Mutating a minibinder against an Endozoicomonas AlkB family protein

The target is an alpha-ketoglutarate-dependent dioxygenase of the AlkB family, from Endozoicomonas.

Target sequence: MFLPINVKPELLELEDAEILLWPQIVSEFDADQLYHDLYASLPWQQDTISLYGKTHNVPRLQVWMGDPGRHYQYSGIHLKSTPWHSAVQQIRRHIEKLSHHRFNSVLINLYRDGQDSNGWHSDDETELGEHPVIASFSLGATRRFRLRHKRRKDLRPYSIDLSSGSLMIMAGNTQHCWHHCLTKTTRAVQPRINLTSTLEFPKHNSSTTIE

Starting minibinder: GRRRRDDDNSYAGRLRRAYEDLESSAEALEAQLRAFIARAAAYFKNMAKAIAEAKKAGNKEAYKRNAETYPRYKRRAAKEIRSLRRQIAERRRR

Predicted complex (target, then binder):
Amino acid sequence: MFLPINVKPELLELEDAEILLWPQIVSEFDADQLYHDLYASLPWQQDTISLYGKTHNVPRLQVWMGDPGRHYQYSGIHLKSTPWHSAVQQIRRHIEKLSHHRFNSVLINLYRDGQDSNGWHSDDETELGEHPVIASFSLGATRRFRLRHKRRKDLRPYSIDLSSGSLMIMAGNTQHCWHHCLTKTTRAVQPRINLTSTLEFPKHNSSTTIE
Amino acid sequence: GRRRRDDDNSYAGRLRRAYEDLESSAEALEAQLRAFIARAAAYFKNMAKAIAEAKKAGNKEAYKRNAETYPRYKRRAAKEIRSLRRQIAERRRR
């Protein structure tokens, strides 16, 4: 169990983006306990991707949780659903209160050291809707998160250090206009756990085969 | 139109309006402090028991791990208690 901290977010002044930061949504005490609990209890897996017929290890470990009928299938990766962890559900409820937004799935990433990373991408899959609201909750080591505009060369890249217990929300046109990444570092760092929560909409082709 | 209406219905704009004038009362903060103290006390009771058990069993690895963790968490709990007490005091002066 943890004690939620209710604070106002900070809005980043970034063109073509809506990004909100809460520096701390749980105490340092609870963030450390959540980190160790999740690190020890989650069924971490390293997945692979296929690129031009070659198999590559994803440079991080992952666990995915979703409500019934939700699926994770992005970039050629298919993750098995893990039953919701009670602590993750508590974090989800707190994030929903702070963000005034519902979530039905979470991708949990473990960056084991400075060589684990996440390359430049956007969370713009059709299942996330036209204006995705992405909630990113961080535990463990502080790691550098970077943003760069897809088209505007006059806009400088932006960097955010995401610390333990922090919440970042990306909303509006952010996923359509910006790429983001989690950069490698040569510094000796402890592991980082990130919980990326989303609202997945049902992908229905109406039943078109038999009528 | 002539009126600038960008961001009126943006997610950030709606959320900012929801946070307008929101502030926890001294009473709410006191409840948070009591709950935190109780949970931290339970955690440290279990840690102290684990340290004692590791020492009796001669389990040097478990003893070292728990003994190194305990003071770090004590400092963090004390920091949170001080923070909540300062916020409560500030609310009561208003």

All structures and binding effects here are computed estimates, and none has been tested by experiment.

Round 1. Binder Glu80, in helix 4, rests against target Ser27. What does p.Glu80His do? Prediction: It boosts binding and becomes the running best. His80 still meets Ser27. Elsewhere, binder Ala40 gains target Phe29, while binder Phe36 and Arg39 lose target Leu3 and Phe2, respectively. Removing a negative charge near the target's acidic Glu28, Asp30 and Asp32 may be what helps.

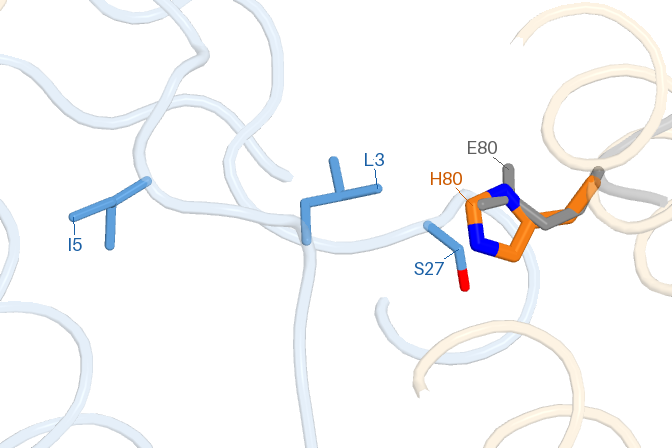
The p.Glu80His mutation near target Leu3, Ile5 and Ser27, with the old side chain gray, the new one orange and target residues blue. Each close-up shows one of several predicted models, with close polar atoms joined by dashes; the discussion ignores those that don't recur across predictions.

Round 2. Binder Phe36, in helix 3, and Tyr73, in helix 4, both touch target Phe29, and Tyr73 also meets target Asp32. How do p.Phe36Met and p.Tyr73Phe fare together? Prediction: Affinity is far lower, and the running best stands. The model cannot place the variant reliably. Losing an aromatic neighbor of Phe29 or the tyrosine's hydroxyl could be responsible, but the two cannot be separated.

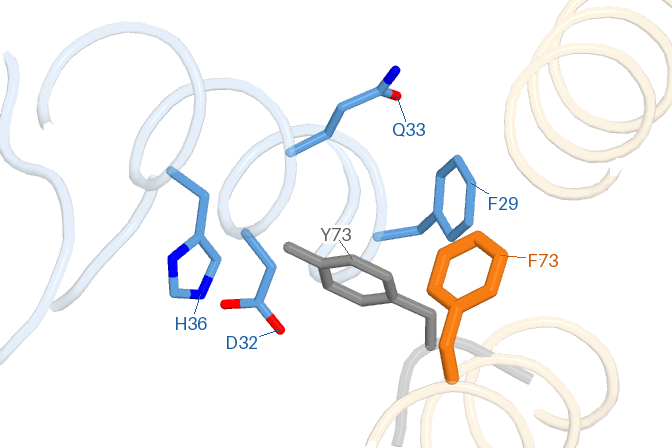
The p.Tyr73Phe mutation, overlaid on the earlier pose, with target Phe29, Asp32, Gln33 and His36.

Round 3. Binder Arg39, in helix 3, forms a salt bridge with target Asp30 and a hydrogen bond to the backbone of target Met1. Binder Ala77, in helix 4, touches target Phe29. What follows from p.Arg39Phe with p.Ala77Glu? Prediction: The pair sharply diminishes binding and is discarded. No dependable pose emerges. Phenylalanine cannot make arginine's polar bonds, and glutamate would bring charge against a hydrophobic ring, so either might be costly.

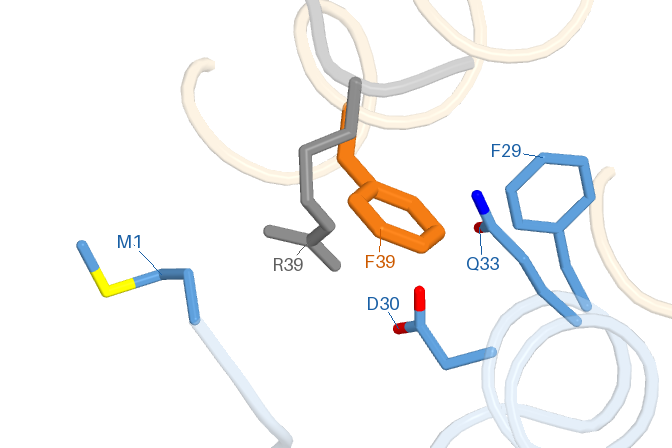
The p.Arg39Phe mutation, overlaid on the earlier pose, with target Met1, Phe29, Asp30 and Gln33.

Round 4. In helix 3, binder Ala40 and Tyr43 lie against target Phe29, with Tyr43 also reaching target Gln33. What happens with p.Ala40Leu and p.Tyr43Met? Prediction: This variant is much less likely to bind and is dropped. Leu40 finds no consistent partner, Met43 only grazes target Ser27 and Phe29, and binder Leu15 loses target Leu20. Added bulk at 40, the missing ring at 43, or both may spoil the fit around Phe29.

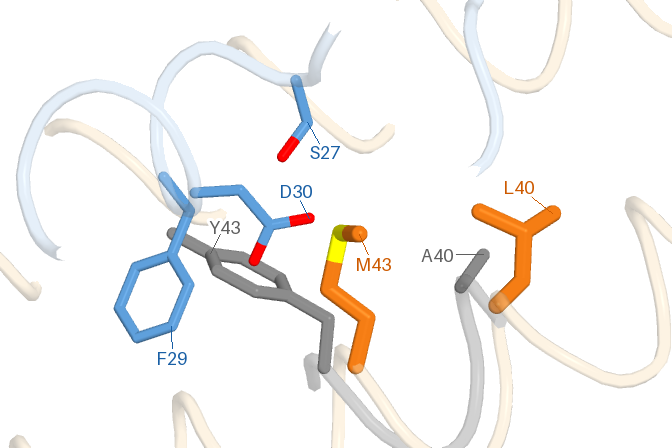
The p.Tyr43Met and p.Ala40Leu mutations, with the old binder overlaid on the new pose, near target Ser27, Phe29 and Asp30.

Round 5. Binder Arg16, in helix 2, leans on target Leu11 and Leu20. How does p.Arg16Val compare with the running best? Prediction: Affinity is higher, and Val16 is carried forward. Valine only brushes those leucines, so added contact does not explain the gain. A small nonpolar side chain may simply suit this hydrophobic patch better than a long, charged one.

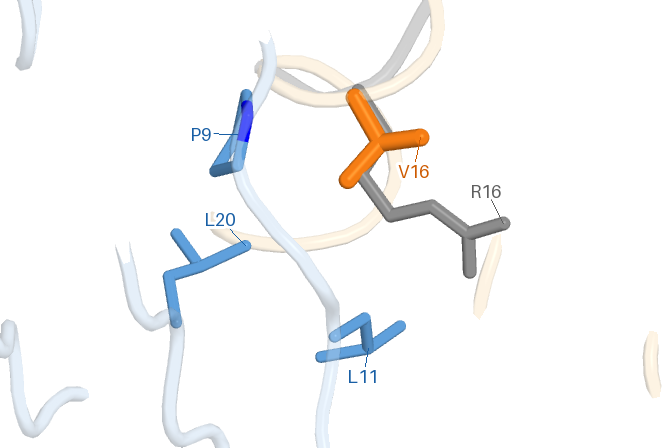
The p.Arg16Val mutation beside target Pro9, Leu11 and Leu20.

Round 6. Binder Tyr11, in helix 2, hydrogen-bonds to the backbone of target Ser99 and nestles against target Val133, Ile169 and Ala171. Binder Ala35, in helix 3, touches target Leu3. What comes of p.Tyr11Gln with p.Ala35Leu? Prediction: Binding is greatly diminished, and neither mutation is kept. The variant's placement is uncertain. Glutamine can form hydrogen bonds but lacks a broad ring to cover nonpolar residues, a plausible cause, although Leu35 could also interfere.

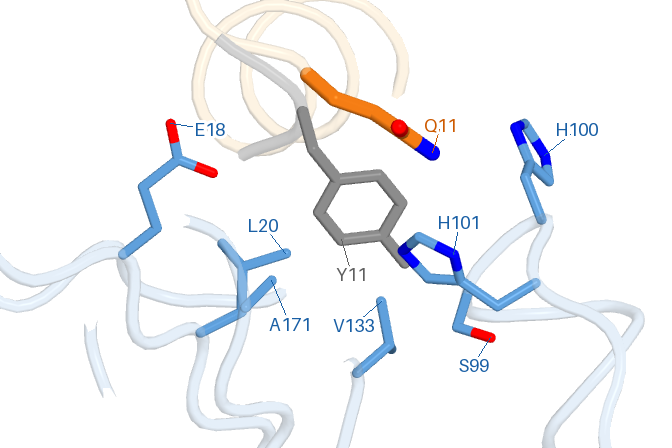
The p.Tyr11Gln mutation among target Glu18, Leu20, Ser99, His100, His101, Val133 and Ala171.

Round 7. Binder Gln32, in helix 3, lightly touches target Leu3 and Pro4. What is the effect of p.Gln32Glu? Prediction: Affinity is about the same, so the running best keeps glutamine. Glu32 sits against target Phe2, Leu3 and Pro4 but forms no salt bridge. This position beside the target's N-terminal tail seems to accept either an amide or an acid.

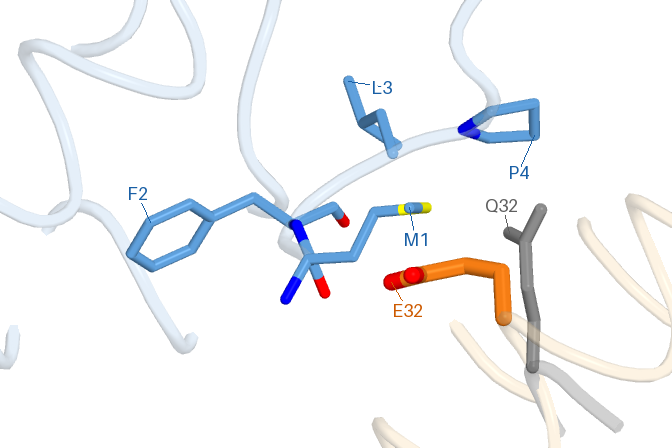
The p.Gln32Glu mutation beside target Met1, Phe2, Leu3 and Pro4.

Round 8. Binder Tyr11 holds the contacts just described, and binder Leu15, in the same helix, meets target Trp22, Ser99 and His100. Binder Phe36 touches target Leu3 and Phe29, while binder Arg72, in helix 4, pairs with target Asp32. Where do p.Tyr11Arg, p.Leu15Ile, p.Phe36Met and p.Arg72Leu lead? Prediction: The design is far less likely to bind and is set aside. It has no trustworthy pose. Two aromatic rings and a salt bridge disappear while Leu15 changes shape, so no single mutation can be blamed.

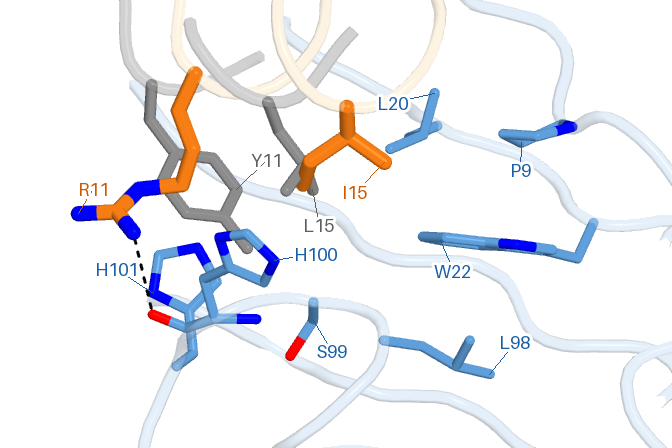
The p.Leu15Ile and p.Tyr11Arg mutations with target Pro9, Leu20, Trp22, Leu98, Ser99, His100 and His101.

Round 9. Binder Ala40 presents its methyl group to target Phe29. What does p.Ala40Ile do by itself? Prediction: It diminishes binding, and alanine stays. Ile40 still touches Phe29 and gains no new partner. Together with the leucine variant in round 4, this suggests limited room beside the ring.

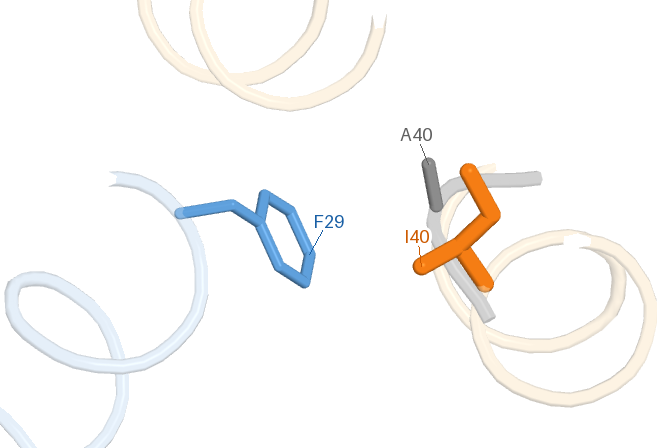
The p.Ala40Ile mutation next to target Phe29.

Round 10. Binder Ser10, in the loop before helix 2, skims target Glu18. Binder Arg76, in helix 4, lies against target Phe29 and forms salt bridges with target Glu28 and Asp32. How do p.Ser10Thr and p.Arg76Lys perform? Prediction: Together they boost binding, giving a new running best. Thr10 makes fuller contact with Glu18. Lys76 keeps arginine's neighbors and the Asp32 salt bridge, but loses the bridge to Glu28. Threonine's extra methyl may improve the fit, though neither mutation is tested alone.

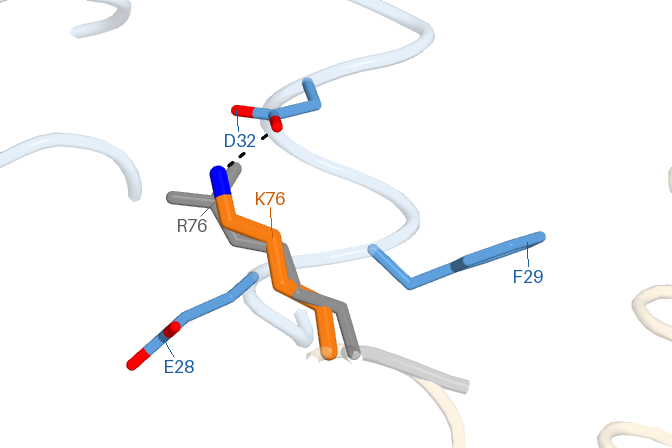
The p.Arg76Lys mutation with target Glu28, Phe29 and Asp32.

Round 11. Binder Gln32 now grazes only target Pro4. What does p.Gln32Glu do in this background? Prediction: Affinity is essentially unchanged, and the running best stands. Glu32 brushes target Met1, Phe2 and Leu3, while binder Tyr73 gains a hydrogen bond to target His36. Evidently a new bond in a model need not bring a net benefit.

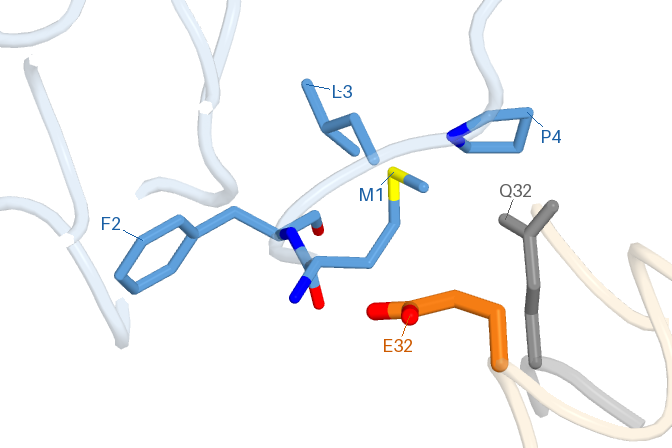
The p.Gln32Glu mutation near target Met1, Phe2, Leu3 and Pro4.

Round 12. Binder Tyr73 sits against target Phe29, Asp32 and Gln33. What about p.Tyr73Trp? Prediction: Affinity is lower, so tyrosine remains. Trp73 keeps Phe29, hydrogen-bonds to Asp32 and trades Gln33 for target His36, while binder His80 picks up target Leu3. These contacts do not explain the loss; perhaps the larger ring fits less comfortably.

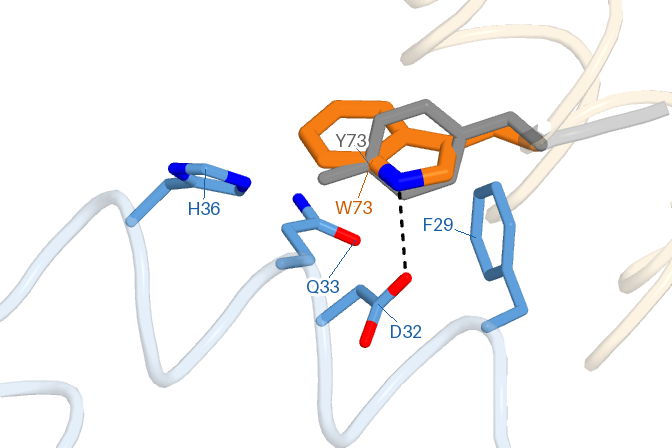
The p.Tyr73Trp mutation with target Phe29, Asp32, Gln33 and His36.

Round 13. Binder Ala12, in helix 2, touches target Glu18 and Leu20, making a backbone hydrogen bond with Glu18. Binder Leu15 meets target Leu20, Trp22, Ser99 and His100. In helix 3, binder Arg39 bonds to target Asp30 and Gln33, and binder Phe44 touches target Phe29. What results from p.Ala12Ser, p.Leu15Val, p.Arg39Tyr and p.Phe44Met? Prediction: Binding is severely diminished, and all four are rejected. The model settles on no convincing arrangement. Reduced nonpolar contact in helix 2, the lost salt bridge and the missing ring beside Phe29 could each contribute.

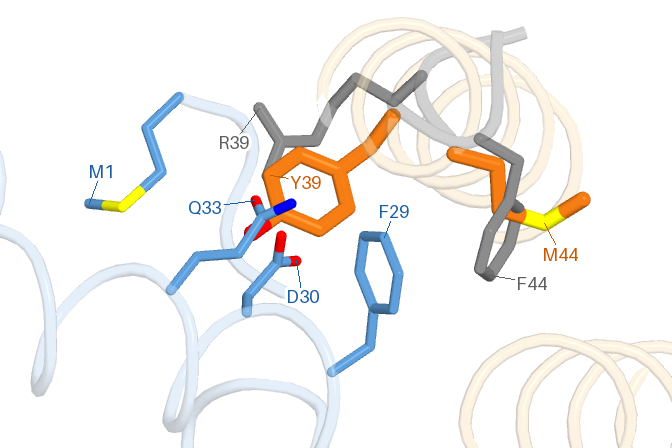
The p.Arg39Tyr and p.Phe44Met mutations, overlaid on the earlier pose, with target Met1, Phe29, Asp30 and Gln33.

Round 14. Binder Leu22, in the loop after helix 2, has only glancing contact with target Lys8, as do binder Gln32 with target Pro4 and binder Ala40 with target Phe29. Binder Ser83, in helix 4, has no regular partner. How do p.Leu22Tyr, p.Gln32Glu, p.Ala40Val and p.Ser83Tyr fare? Prediction: This variant is more likely to bind and becomes the running best. Tyr22 lies against target Asn6 and hydrogen-bonds to it, Glu32 settles on Pro4, Val40 meets Phe29 more fully, and Tyr83 stays unengaged. Binder Tyr11 gains target Ile169 and binder Phe36 gains target Asp30, while binder Tyr19 loses target Lys8 and Trp22. Valine may fit where leucine and isoleucine seem too large, and Tyr22's bond may help, but the credit cannot be divided. Glu32 alone has made little difference.

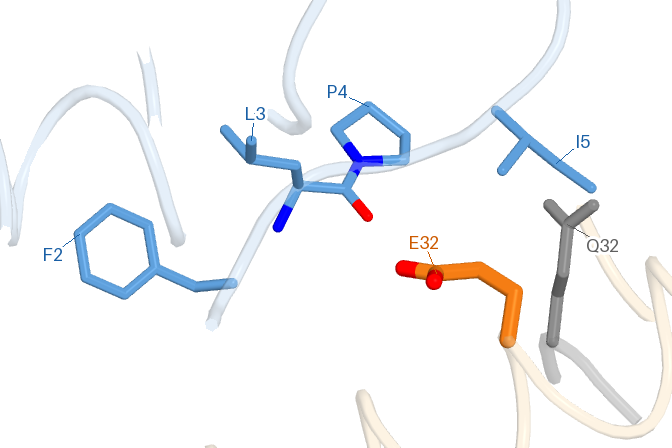
The p.Gln32Glu mutation with target Phe2, Leu3, Pro4 and Ile5.

Round 15. Binder Glu20, in helix 2, just reaches target Lys8. What does p.Glu20Ser do? Prediction: It leaves binding about where it is and is not adopted. Ser20 makes a backbone hydrogen bond with Lys8. The glutamate has no salt bridge to lose, which may explain the tolerance.

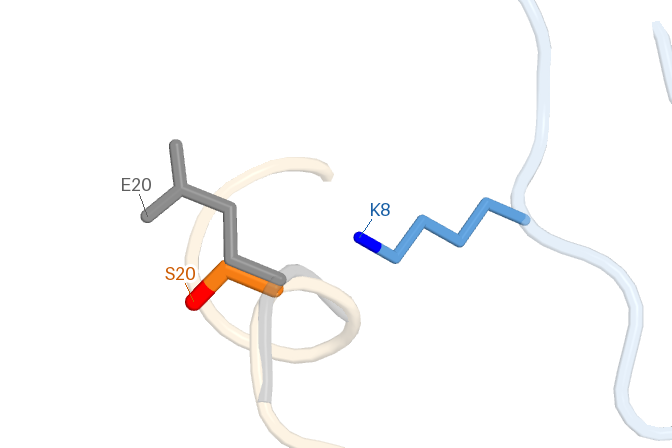
The p.Glu20Ser mutation beside target Lys8.

The overall best is the round 14 design, with a confidently modeled interface and far higher predicted affinity than the start. It carries p.Ser10Thr, p.Arg16Val, p.Leu22Tyr, p.Gln32Glu, p.Ala40Val, p.Arg76Lys, p.Glu80His and p.Ser83Tyr.

Final minibinder: GRRRRDDDNTYAGRLVRAYEDYESSAEALEAELRAFIARVAAYFKNMAKAIAEAKKAGNKEAYKRNAETYPRYKRKAAKHIRYLRRQIAERRRR

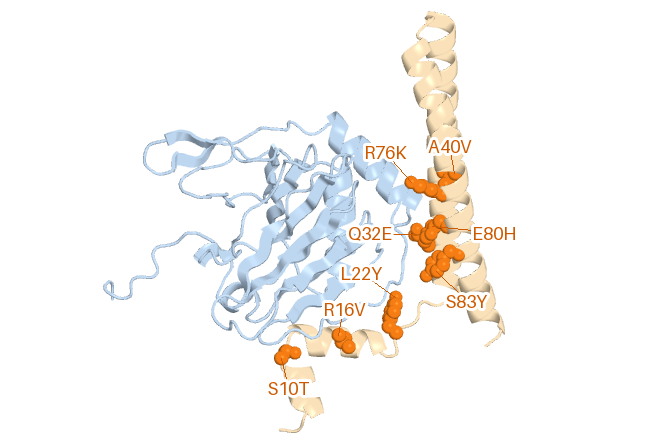
The whole final complex, with the target pale blue, the binder pale orange and side chains that differ from the start as orange spheres.

What, then, does this target want? The predictions favor surrounding target Phe29 with aromatic rings at binder positions 36, 43, 44 and 73 and small nonpolar residues at 40 and 77. They favor positive charges nearby, with binder Arg39, Lys76 and Lys79 pairing with target Asp30, Asp32 and Glu28, respectively, and histidine over glutamate at binder position 80.

On the second patch, they favor binder Tyr11 and Tyr19, which combine nonpolar contact with hydrogen bonds to the backbone of target Ser99 and Leu98. Binder Ala12 and Leu15 cover target Leu20, valine is preferred to arginine at binder position 16, and binder Tyr22 reaches target Asn6. Binder positions 20 and 32 appear tolerant.

The clearest things to avoid are isoleucine at binder position 40 and tryptophan at 73, each predicted to diminish binding on its own. Replacing binder Tyr11, Leu15, Phe36, Arg39, Tyr43 or Phe44 also looks risky, although that evidence comes entirely from combined mutations.